Scientist: How does a nanobody grip a site where arginines and acidic side chains lie among aromatic and aliphatic ones? It has to cover the greasy patches without burying an unpartnered charge. The site spans helices, strands and loops of a bacterial DUF5680 domain-containing protein.

The target sequence is MRTFAHRLPPSCRTRQLEYRDGLFFYRGVYVGMGYFVGQEIVYYEDQPGWSMSYAGGVVPAISNRVEIGTIYIFLRMALRHVPADQPYRGPQLFRDGLYLYTNHSQGTLDDFSGHEIIACDQHKVYELQYAGGFLR

The starting nanobody is EVQLVESGGGLVQPGGSLRLSCAASGFTFDDYAMAWFRQAPGKEREFVAESIWEGATDYGASVVGRFTMSRDDSKNTVYLQMNSLRAEDTAVYYCAASLPPVPRGNLYYWGQGTLVTVSS

Structure prediction before any mutation:
């Protein structure tokens, strides 16, 4: 059973997230921390039906773990405000203090791509690209 | 294999204080975002606090200024110090863990919860 894979010390193992709700099963797999890449898959009746791939992270000039953690706490705050009709990442705009999250997407749930950015005091600190859609 | 066990809940009078603990095992604790949520009867689960490593701590608007979250990585434990408690804080409090940078901000491992009752 590897539904929530053991998180090993900094040996760079692939990380997994899984969630089941009725006939839907979600699996997310990613690697990295400051810069990361990954994929989400949603299954319906155990058949893969939708997926999104992504790549991005904190800008290279920021390597301090405290600063990276601060950026990621804000990212997770923004992602908690995801709109129901575009549930891939976060809202078009979310602001808290000096931090601004923006998300520019094209397409719809069946075939989409997008780009999210976090700025702190008008300087980019994080950026991620994503794309996905229904699987057939 | 991931286990989160909350403790420290109980009955407390309004204006009082209570400290919750959550013991974690089955994962590399210092790599995880740790969080507290609560669920009052008949209500949706509400975000209370979250801390990622040594980074910033985020608090829900209803508890900011009254609650303080801390973590002790050497003991694999997180704490929630709750001060100036009100009847509205009555809820089951859940410890939660999620690995950043999580592509989804709301996917967590959950504990079983500990009941806090604020009542005269």
């Amino acid at each position: 059973m590897r539904t929530f894979a053991h998180r090993l010390p900094p040996s760079c193992r692939t990380r997994q997230l899984e969630y089941r709700d009725g006939l839907f099963f979600y699996r997310g797999v990613y690697v990295g921390m400051g810069y990361f890449v990954g994929q989400e898959i949603v299954y319906y009746e155990d058949q893969p039906g939708w997926s999104m791939s992504y790549a991005g992270g904190v800008v290279p000039a920021i390597s301090n773990r405290v600063e990276i953690g601060t950026i990621y706490i804000f990212l997770r705050m923004a992602l908690r405000h995801v709109p129901a009709d575009q549930p891939y990442r976060g809202p078009q705009l979310f602001r808290d203090g000096l931090y601004l999250y923006t998300n520019h997407s094209q397409g719809t749930l069946d075939d989409f791509s997008g780009h999210e950015i976090i700025a702190c005091d008008q300087h980019k600190v994080y950026e991620l690209q994503y794309a996905g859609g229904f699987l057939r | 294999e991931v286990q989160l066990v909350e403790s420290g809940g109980g009955l407390v009078q309004p204006g009082g204080s209570l400290r919750l603990s959550c013991a974690a095992s089955g994962f590399t604790f210092d790599d995880y975002a740790m969080a507290w949520f609560r669920q009052a009867p008949g209500k949706e689960r509400e975000f209370v606090a979250e801390s990622i490593w040594e980074g910033a701590t985020d608090y829900g608007a209803s508890v900011v200024g009254r609650f303080t979250m801390s973590r002790d990585d050497s003991k694999n434990t997180v704490y929630l110090q709750m001060n100036s408690l009100r009847a509205e804080d009555t809820a089951v409090y859940y410890c939660a863990a999620s690995l950043p940078p999580v592509p989804r901000g709301n996917l967590y491992y959950w504990g079983q919860g500990t009941l806090v009752t604020v009542s005269s």

Colleague: Every structure and binding change here comes from a prediction model, with nothing measured at the bench. Numbering runs sequentially along each chain, without an antibody scheme. Initially, the binder's CDR2 lies against the target helix carrying R65, Y72, I73, R76 and R80, while CDR3 reaches the strands around L17, Y26 and E40.

Scientist: What do P103R and R104I do in CDR3?

Colleague: Predicted affinity is essentially unchanged, so the parent sequence stays. The salt bridge to the target's E40 passes from position 104 to the new R103, which gives up proline's contacts with L17 and Y54. I104 meets the target's Y26, E40 and W50 but loses arginine's backbone hydrogen bonds to P87 and Y88. The trades may cancel.

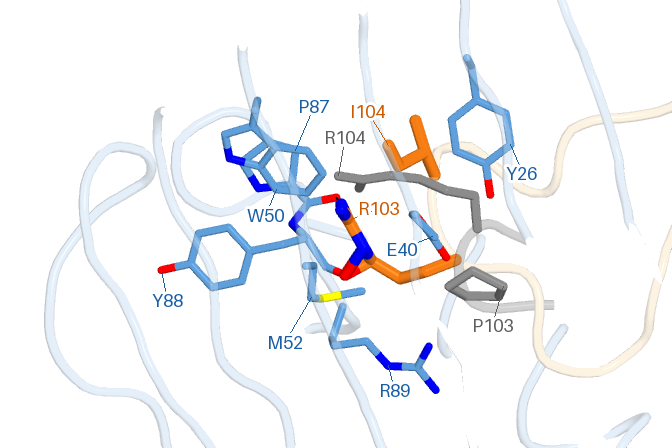
R104I and P103R near target Y26, E40 and W50, with the old binder laid onto the new pose, old side chains gray, new ones orange and target residues blue. Each close-up shows one of several predicted models, with close polar atoms joined by dashes; the text goes by what most predictions agree on, which may be fewer bonds.

Scientist: How about W53E and D58E in CDR2, with Y109F in CDR3?

Colleague: They are predicted to weaken binding. E53 pairs with the target's R65 but abandons tryptophan's contacts with M33, I68, G69 and Y72. E58 loses the salt bridge to the target's R80 and approaches its D96, a like charge. Either change could outweigh F109's new contact with target L17.

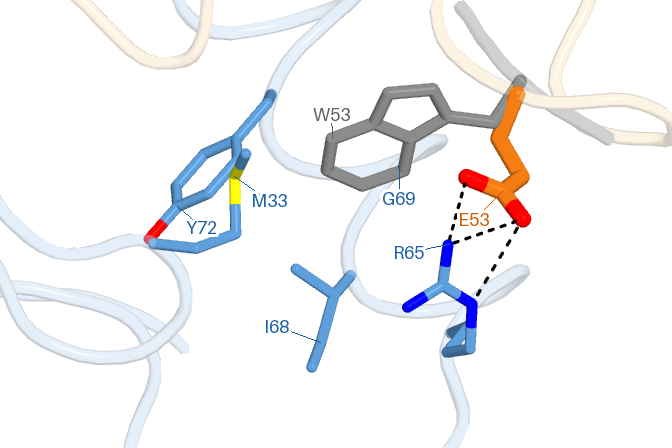
W53E beside target M33, R65, I68, G69 and Y72.

Scientist: And L107W with Y109N, both in CDR3?

Colleague: The predicted effect is neutral, and neither is kept. W107 retains leucine's contacts with the target's Y19 and Y26 and adds L17. N109 only grazes that leucine, where tyrosine had no stable contact. The extra bulk seems tolerated without being useful.

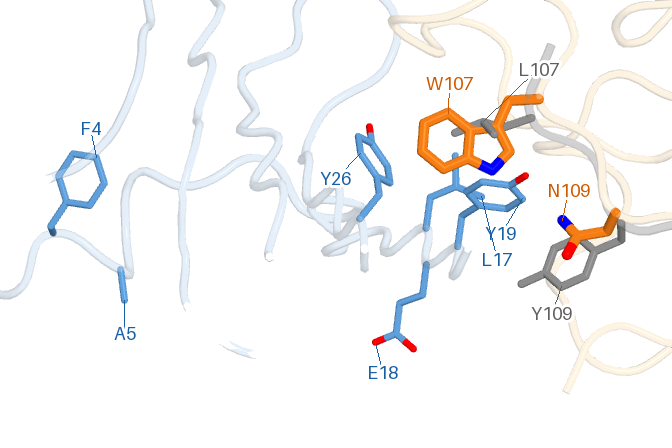
L107W and Y109N near target L17, Y19 and Y26.

Scientist: What happens with A56Y in CDR2, plus Y109F?

Colleague: Predicted affinity falls. Position 56 shifts from the target's T70 to I73, while 109 makes no lasting contact with either ring. Tyrosine may be too bulky against the helix, though the contacts alone don't explain the loss.

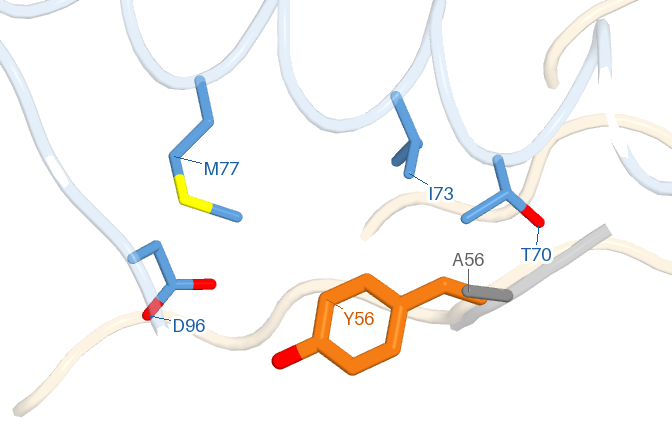
A56Y near target T70, I73 and M77.

Scientist: Suppose A33G in CDR1 comes with L99R in CDR3?

Colleague: That variant is predicted to bind about as well as the parent sequence, which stands. G33 loses a marginal contact with the target's R76. R99 still lies against the target's R15 and adds packing and a backbone hydrogen bond at Y30. Its long aliphatic stem may substitute for leucine.

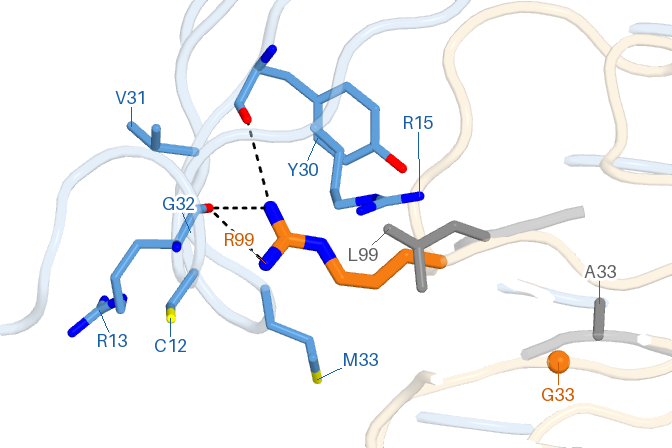
L99R and A33G with target R13, R15 and Y30.

Scientist: What about W53T together with P101Y in CDR3?

Colleague: Predicted affinity holds level, so nothing carries forward. T53 gives up all of tryptophan's helix contacts. Y101 keeps proline's contacts with the target's Y30, M33 and Y72 but loses F36. New contacts from the binder's A33 and L99 may compensate; evidently W53 is not indispensable in every setting.

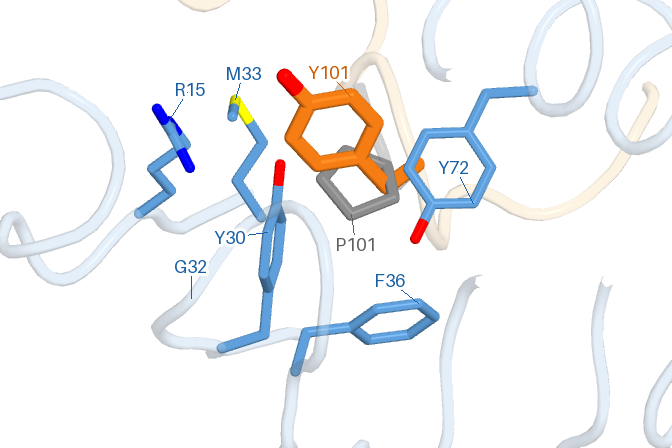
P101Y among target Y30, M33, F36 and Y72.

Scientist: How does P103G with R104V fare?

Colleague: It is predicted to strengthen binding and becomes the parent sequence. G103 trades proline's packing for a backbone hydrogen bond to the target's E40. V104 rests on the target's Y26, without arginine's salt bridge or hydrogen bonds. Glycine brings flexibility and the backbone NH that proline lacks, which may let the loop settle, though the two edits share the credit.

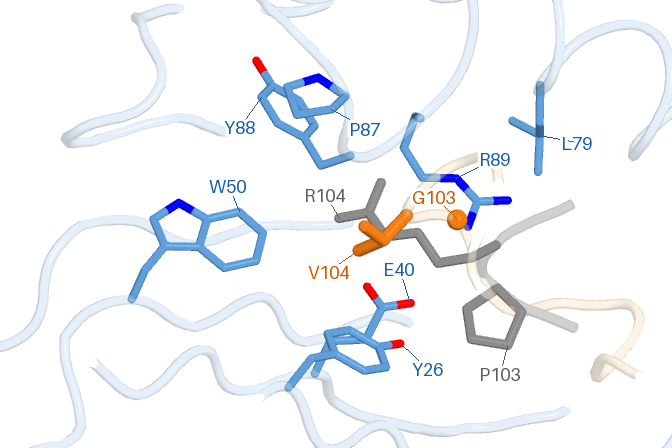
R104V and P103G near target Y26, E40 and R89.

Scientist: From there, D30Y in CDR1 and L99D?

Colleague: The predicted effect is negative. Y30 in the binder adds packing and a hydrogen bond to the target's R65. D99 forms a salt bridge with target R15 and a hydrogen bond to target Y30, but loses Q16 and L17, and the binder's D31 loses its own bridge to R15. One ion pair may simply replace another, at the cost of nonpolar packing.

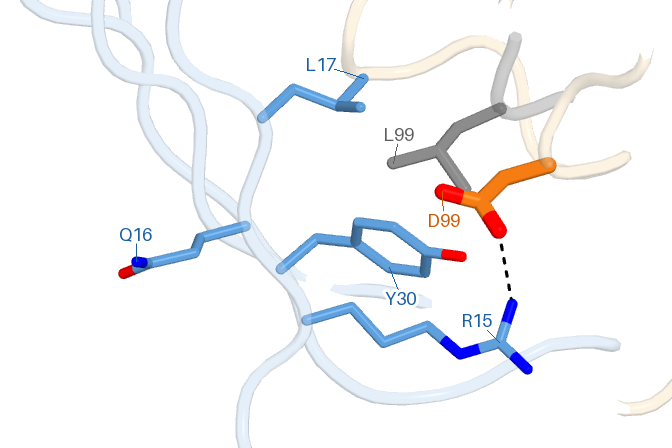
L99D beside target R15, Q16, L17 and Y30.

Scientist: What about G103D and Y108V in CDR3?

Colleague: Predicted affinity falls sharply, and no reliable complex emerges. In the parent sequence, G103 hydrogen-bonds to the target's E40 and Y108 to its R76. Aspartate could put like charges together, and valine has no hydroxyl to offer, but without a pose those remain inferences.

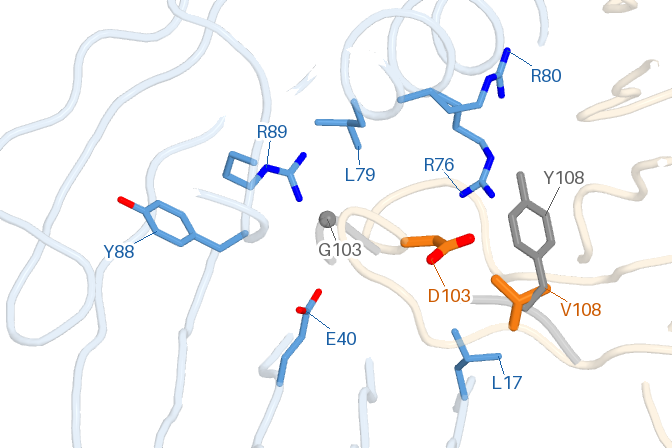
G103D and Y108V laid onto the earlier design's pose, near target E40, R76 and R89.

Scientist: And D30S, I52L and S98T, one in each CDR?

Colleague: This variant is predicted to bind better, so all three enter the parent sequence. S30 drops a backbone hydrogen bond to the target's R65, L52 keeps isoleucine's contacts with Y72 and I73, and T98 only brushes L17 and R76, where serine hydrogen-bonded to R76. Those changes hardly explain a gain. A new backbone hydrogen bond between the binder's G103 and the target's R89 may matter more.

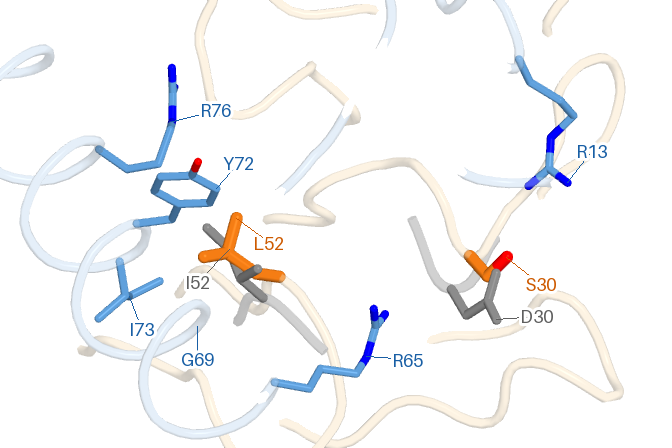
I52L and D30S near target R65, Y72 and I73.

Scientist: What does E54W in CDR2 do alongside L99V?

Colleague: The pair is predicted to weaken binding greatly. Position 54, which had no persistent contact, now covers the target's M33, I68 and G69, while the binder's W53 loses R65, I68 and G69. The two indoles appear to compete for one patch. The shorter V99 also loses target Q16.

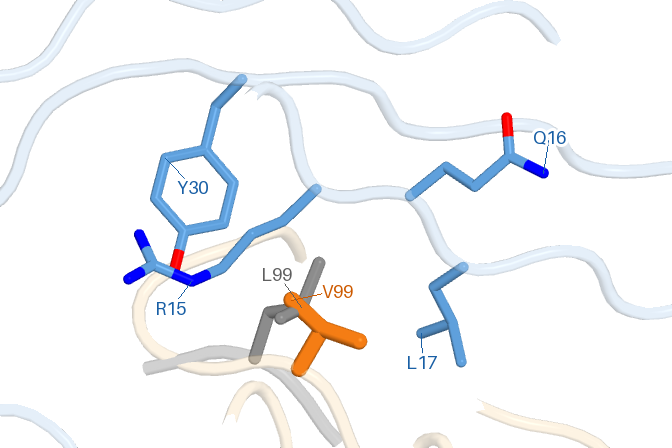
L99V beside target R15, Q16, L17 and Y30.

Scientist: How about V104I and N106D in CDR3?

Colleague: Predicted affinity rises, and this becomes the parent sequence. I104 keeps valine's packing on the target's Y26 and W50, though not its contacts with E40. D106 loses asparagine's contacts with target R80. Isoleucine may fit the aromatics better, and aspartate may suit the nearby arginines at a distance. Meanwhile the binder's E50 and W53 regain target I73 and Y72.

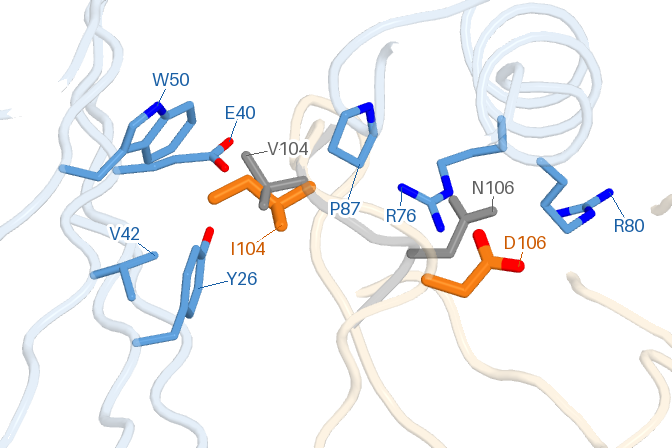
V104I and N106D near target Y26, W50 and R80.

Scientist: What if L107P and Y108P go in together?

Colleague: The predicted effect is strongly negative. P107 loses the target's Y19 and Y26, and P108 exchanges a hydrogen bond to R76 for contact with L17. The binder's G103 also loses both backbone hydrogen bonds, suggesting that consecutive prolines distort the loop beyond their own positions.

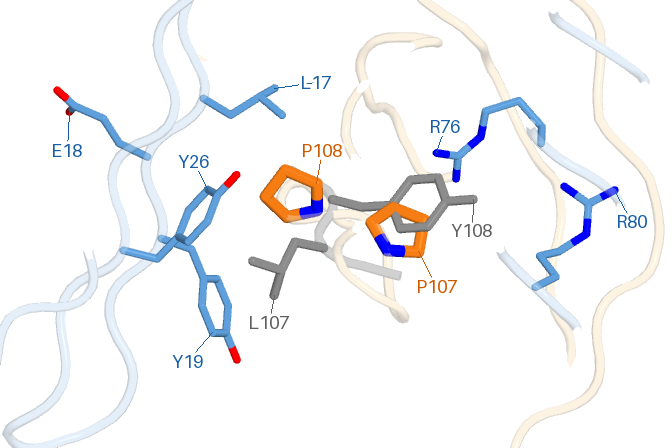
Y108P and L107P near target L17, Y19, Y26 and R76.

Scientist: And S30G and D31Y in CDR1, with V102D in CDR3?

Colleague: That variant is predicted to bind much worse and has no trustworthy pose. In the parent sequence, S30's backbone bonds to the target's R65, D31 pairs with R13 and R15, and V102 sits against L17. Tyrosine cannot make those salt bridges, and aspartate would bring charge to a greasy contact, so either could be responsible.

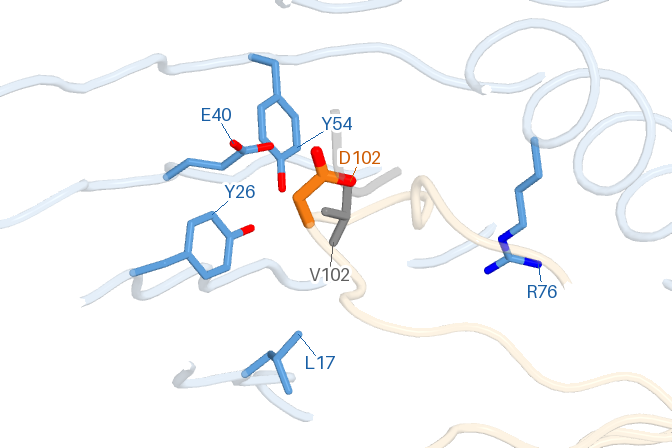
V102D near target L17, Y26, E40 and R76.

Scientist: What about L52K and W53Y in CDR2?

Colleague: Predicted affinity falls steeply. K52 keeps leucine's contacts with the target's G69, Y72 and I73, but brings positive charge to an arginine-rich helix. Y53 loses target M33, Y72 and a hydrogen bond to R65's backbone. Since an earlier variant tolerated losing tryptophan, lysine is the likelier cause, though it isn't isolated.

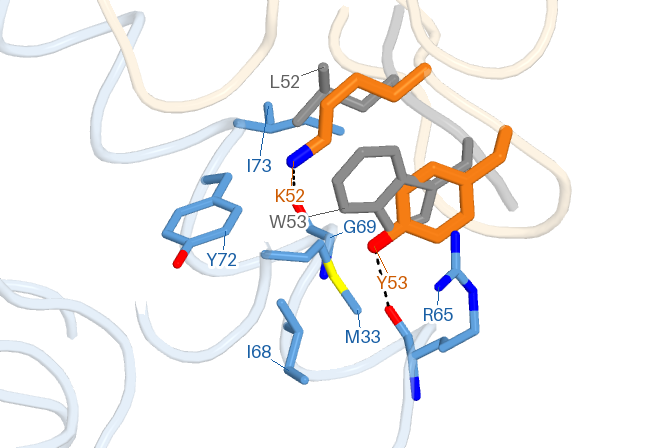
W53Y and L52K against target M33, R65, Y72 and I73.

Scientist: How do L52R, V102A and Y109N fare?

Colleague: They are predicted to weaken binding severely, leaving no dependable pose. Position 52 again turns positive beside the helix. Alanine offers less surface than valine to the target's L17, and asparagine removes a ring that now lies on target L17 and E18 and hydrogen-bonds to E18's backbone. All three could contribute.

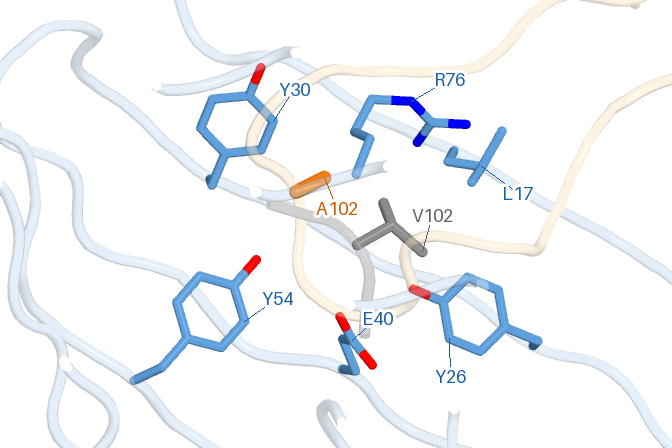
V102A near target L17, Y30, Y54 and R76.

Scientist: And V102P with G103N?

Colleague: The predicted effect is large and negative. P102 leaves the target's L17 for L75, R76 and L79, with a backbone hydrogen bond to R89. N103 touches target Y26 but loses glycine's bonds to E40 and R89. The loop apparently shifts into a less favorable position.

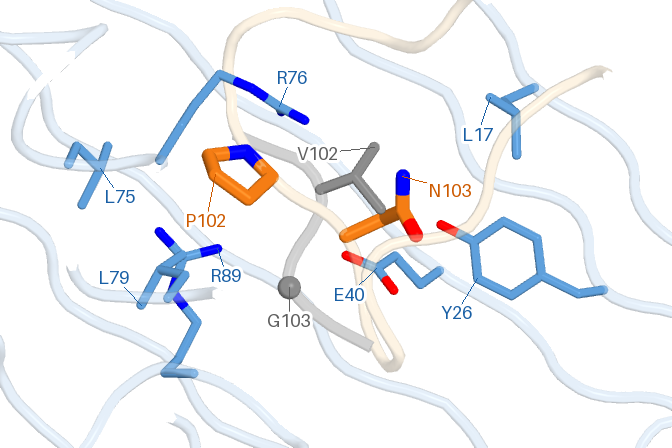
V102P and G103N among target L17, Y26, E40, L79 and R89.

Scientist: What about G103P, I104V and Y109F?

Colleague: This variant is predicted to bind worse. P103 takes over the binder's V102 contacts with target L17 and R76, losing the bonds to E40 and R89. V104 moves from the target's Y26 and W50 to L79, V82 and R89, and F109 scarcely reaches L17 and E18. Valine was acceptable beside glycine, so proline may be what displaces the loop.

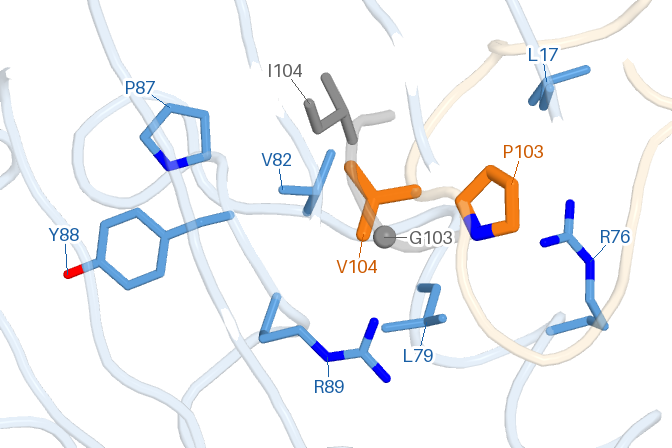
I104V and G103P near target L17, R76, L79 and R89, with the old binder laid onto the new pose.

Scientist: Which design comes out best overall?

Colleague: The one carrying D30S, I52L, S98T, P103G, R104I and N106D. It is predicted to bind far better than the start, with a confidently modelled interface.

Its sequence is EVQLVESGGGLVQPGGSLRLSCAASGFTFSDYAMAWFRQAPGKEREFVAESLWEGATDYGASVVGRFTMSRDDSKNTVYLQMNSLRAEDTAVYYCAATLPPVGIGDLYYWGQGTLVTVSS

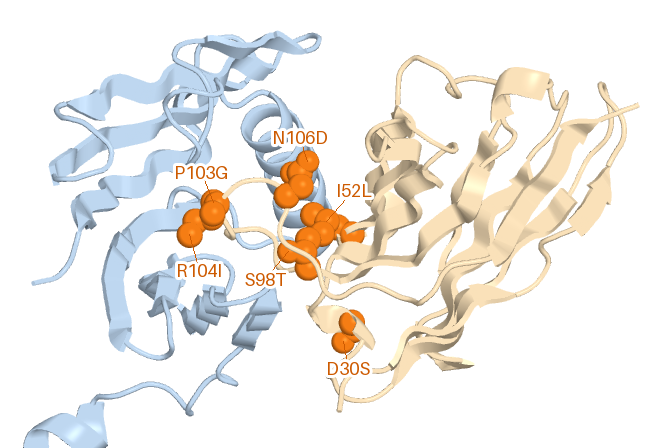
The whole final complex, with the target pale blue, the binder pale orange and side chains that differ from the start as orange spheres.

Scientist: So what does this target want from a binder?

Colleague: The predictions favor a CDR3 that combines nonpolar packing with backbone hydrogen bonds. Glycine at 103 reaches the target's E40 and R89, and isoleucine at 104 meets its Y26 and W50. The binder's L99, V102, L107 and Y109 cover the strands around target L17 and Y19, while Y108 hydrogen-bonds to R76.

Along the helix, they favor leucine at 52 against the target's Y72 and I73, with W53 alongside. Acidic side chains suit the arginines: the binder's E50 pairs with target R76 and R80, D58 with R80, and D31 with R13 and R15.

They disfavor positive charge at 52, bulky rings at 54 or 56, aspartate at 99 or 102, replacing G103, and prolines at 107 and 108. Because every variant combines edits, each single-position preference remains an inference.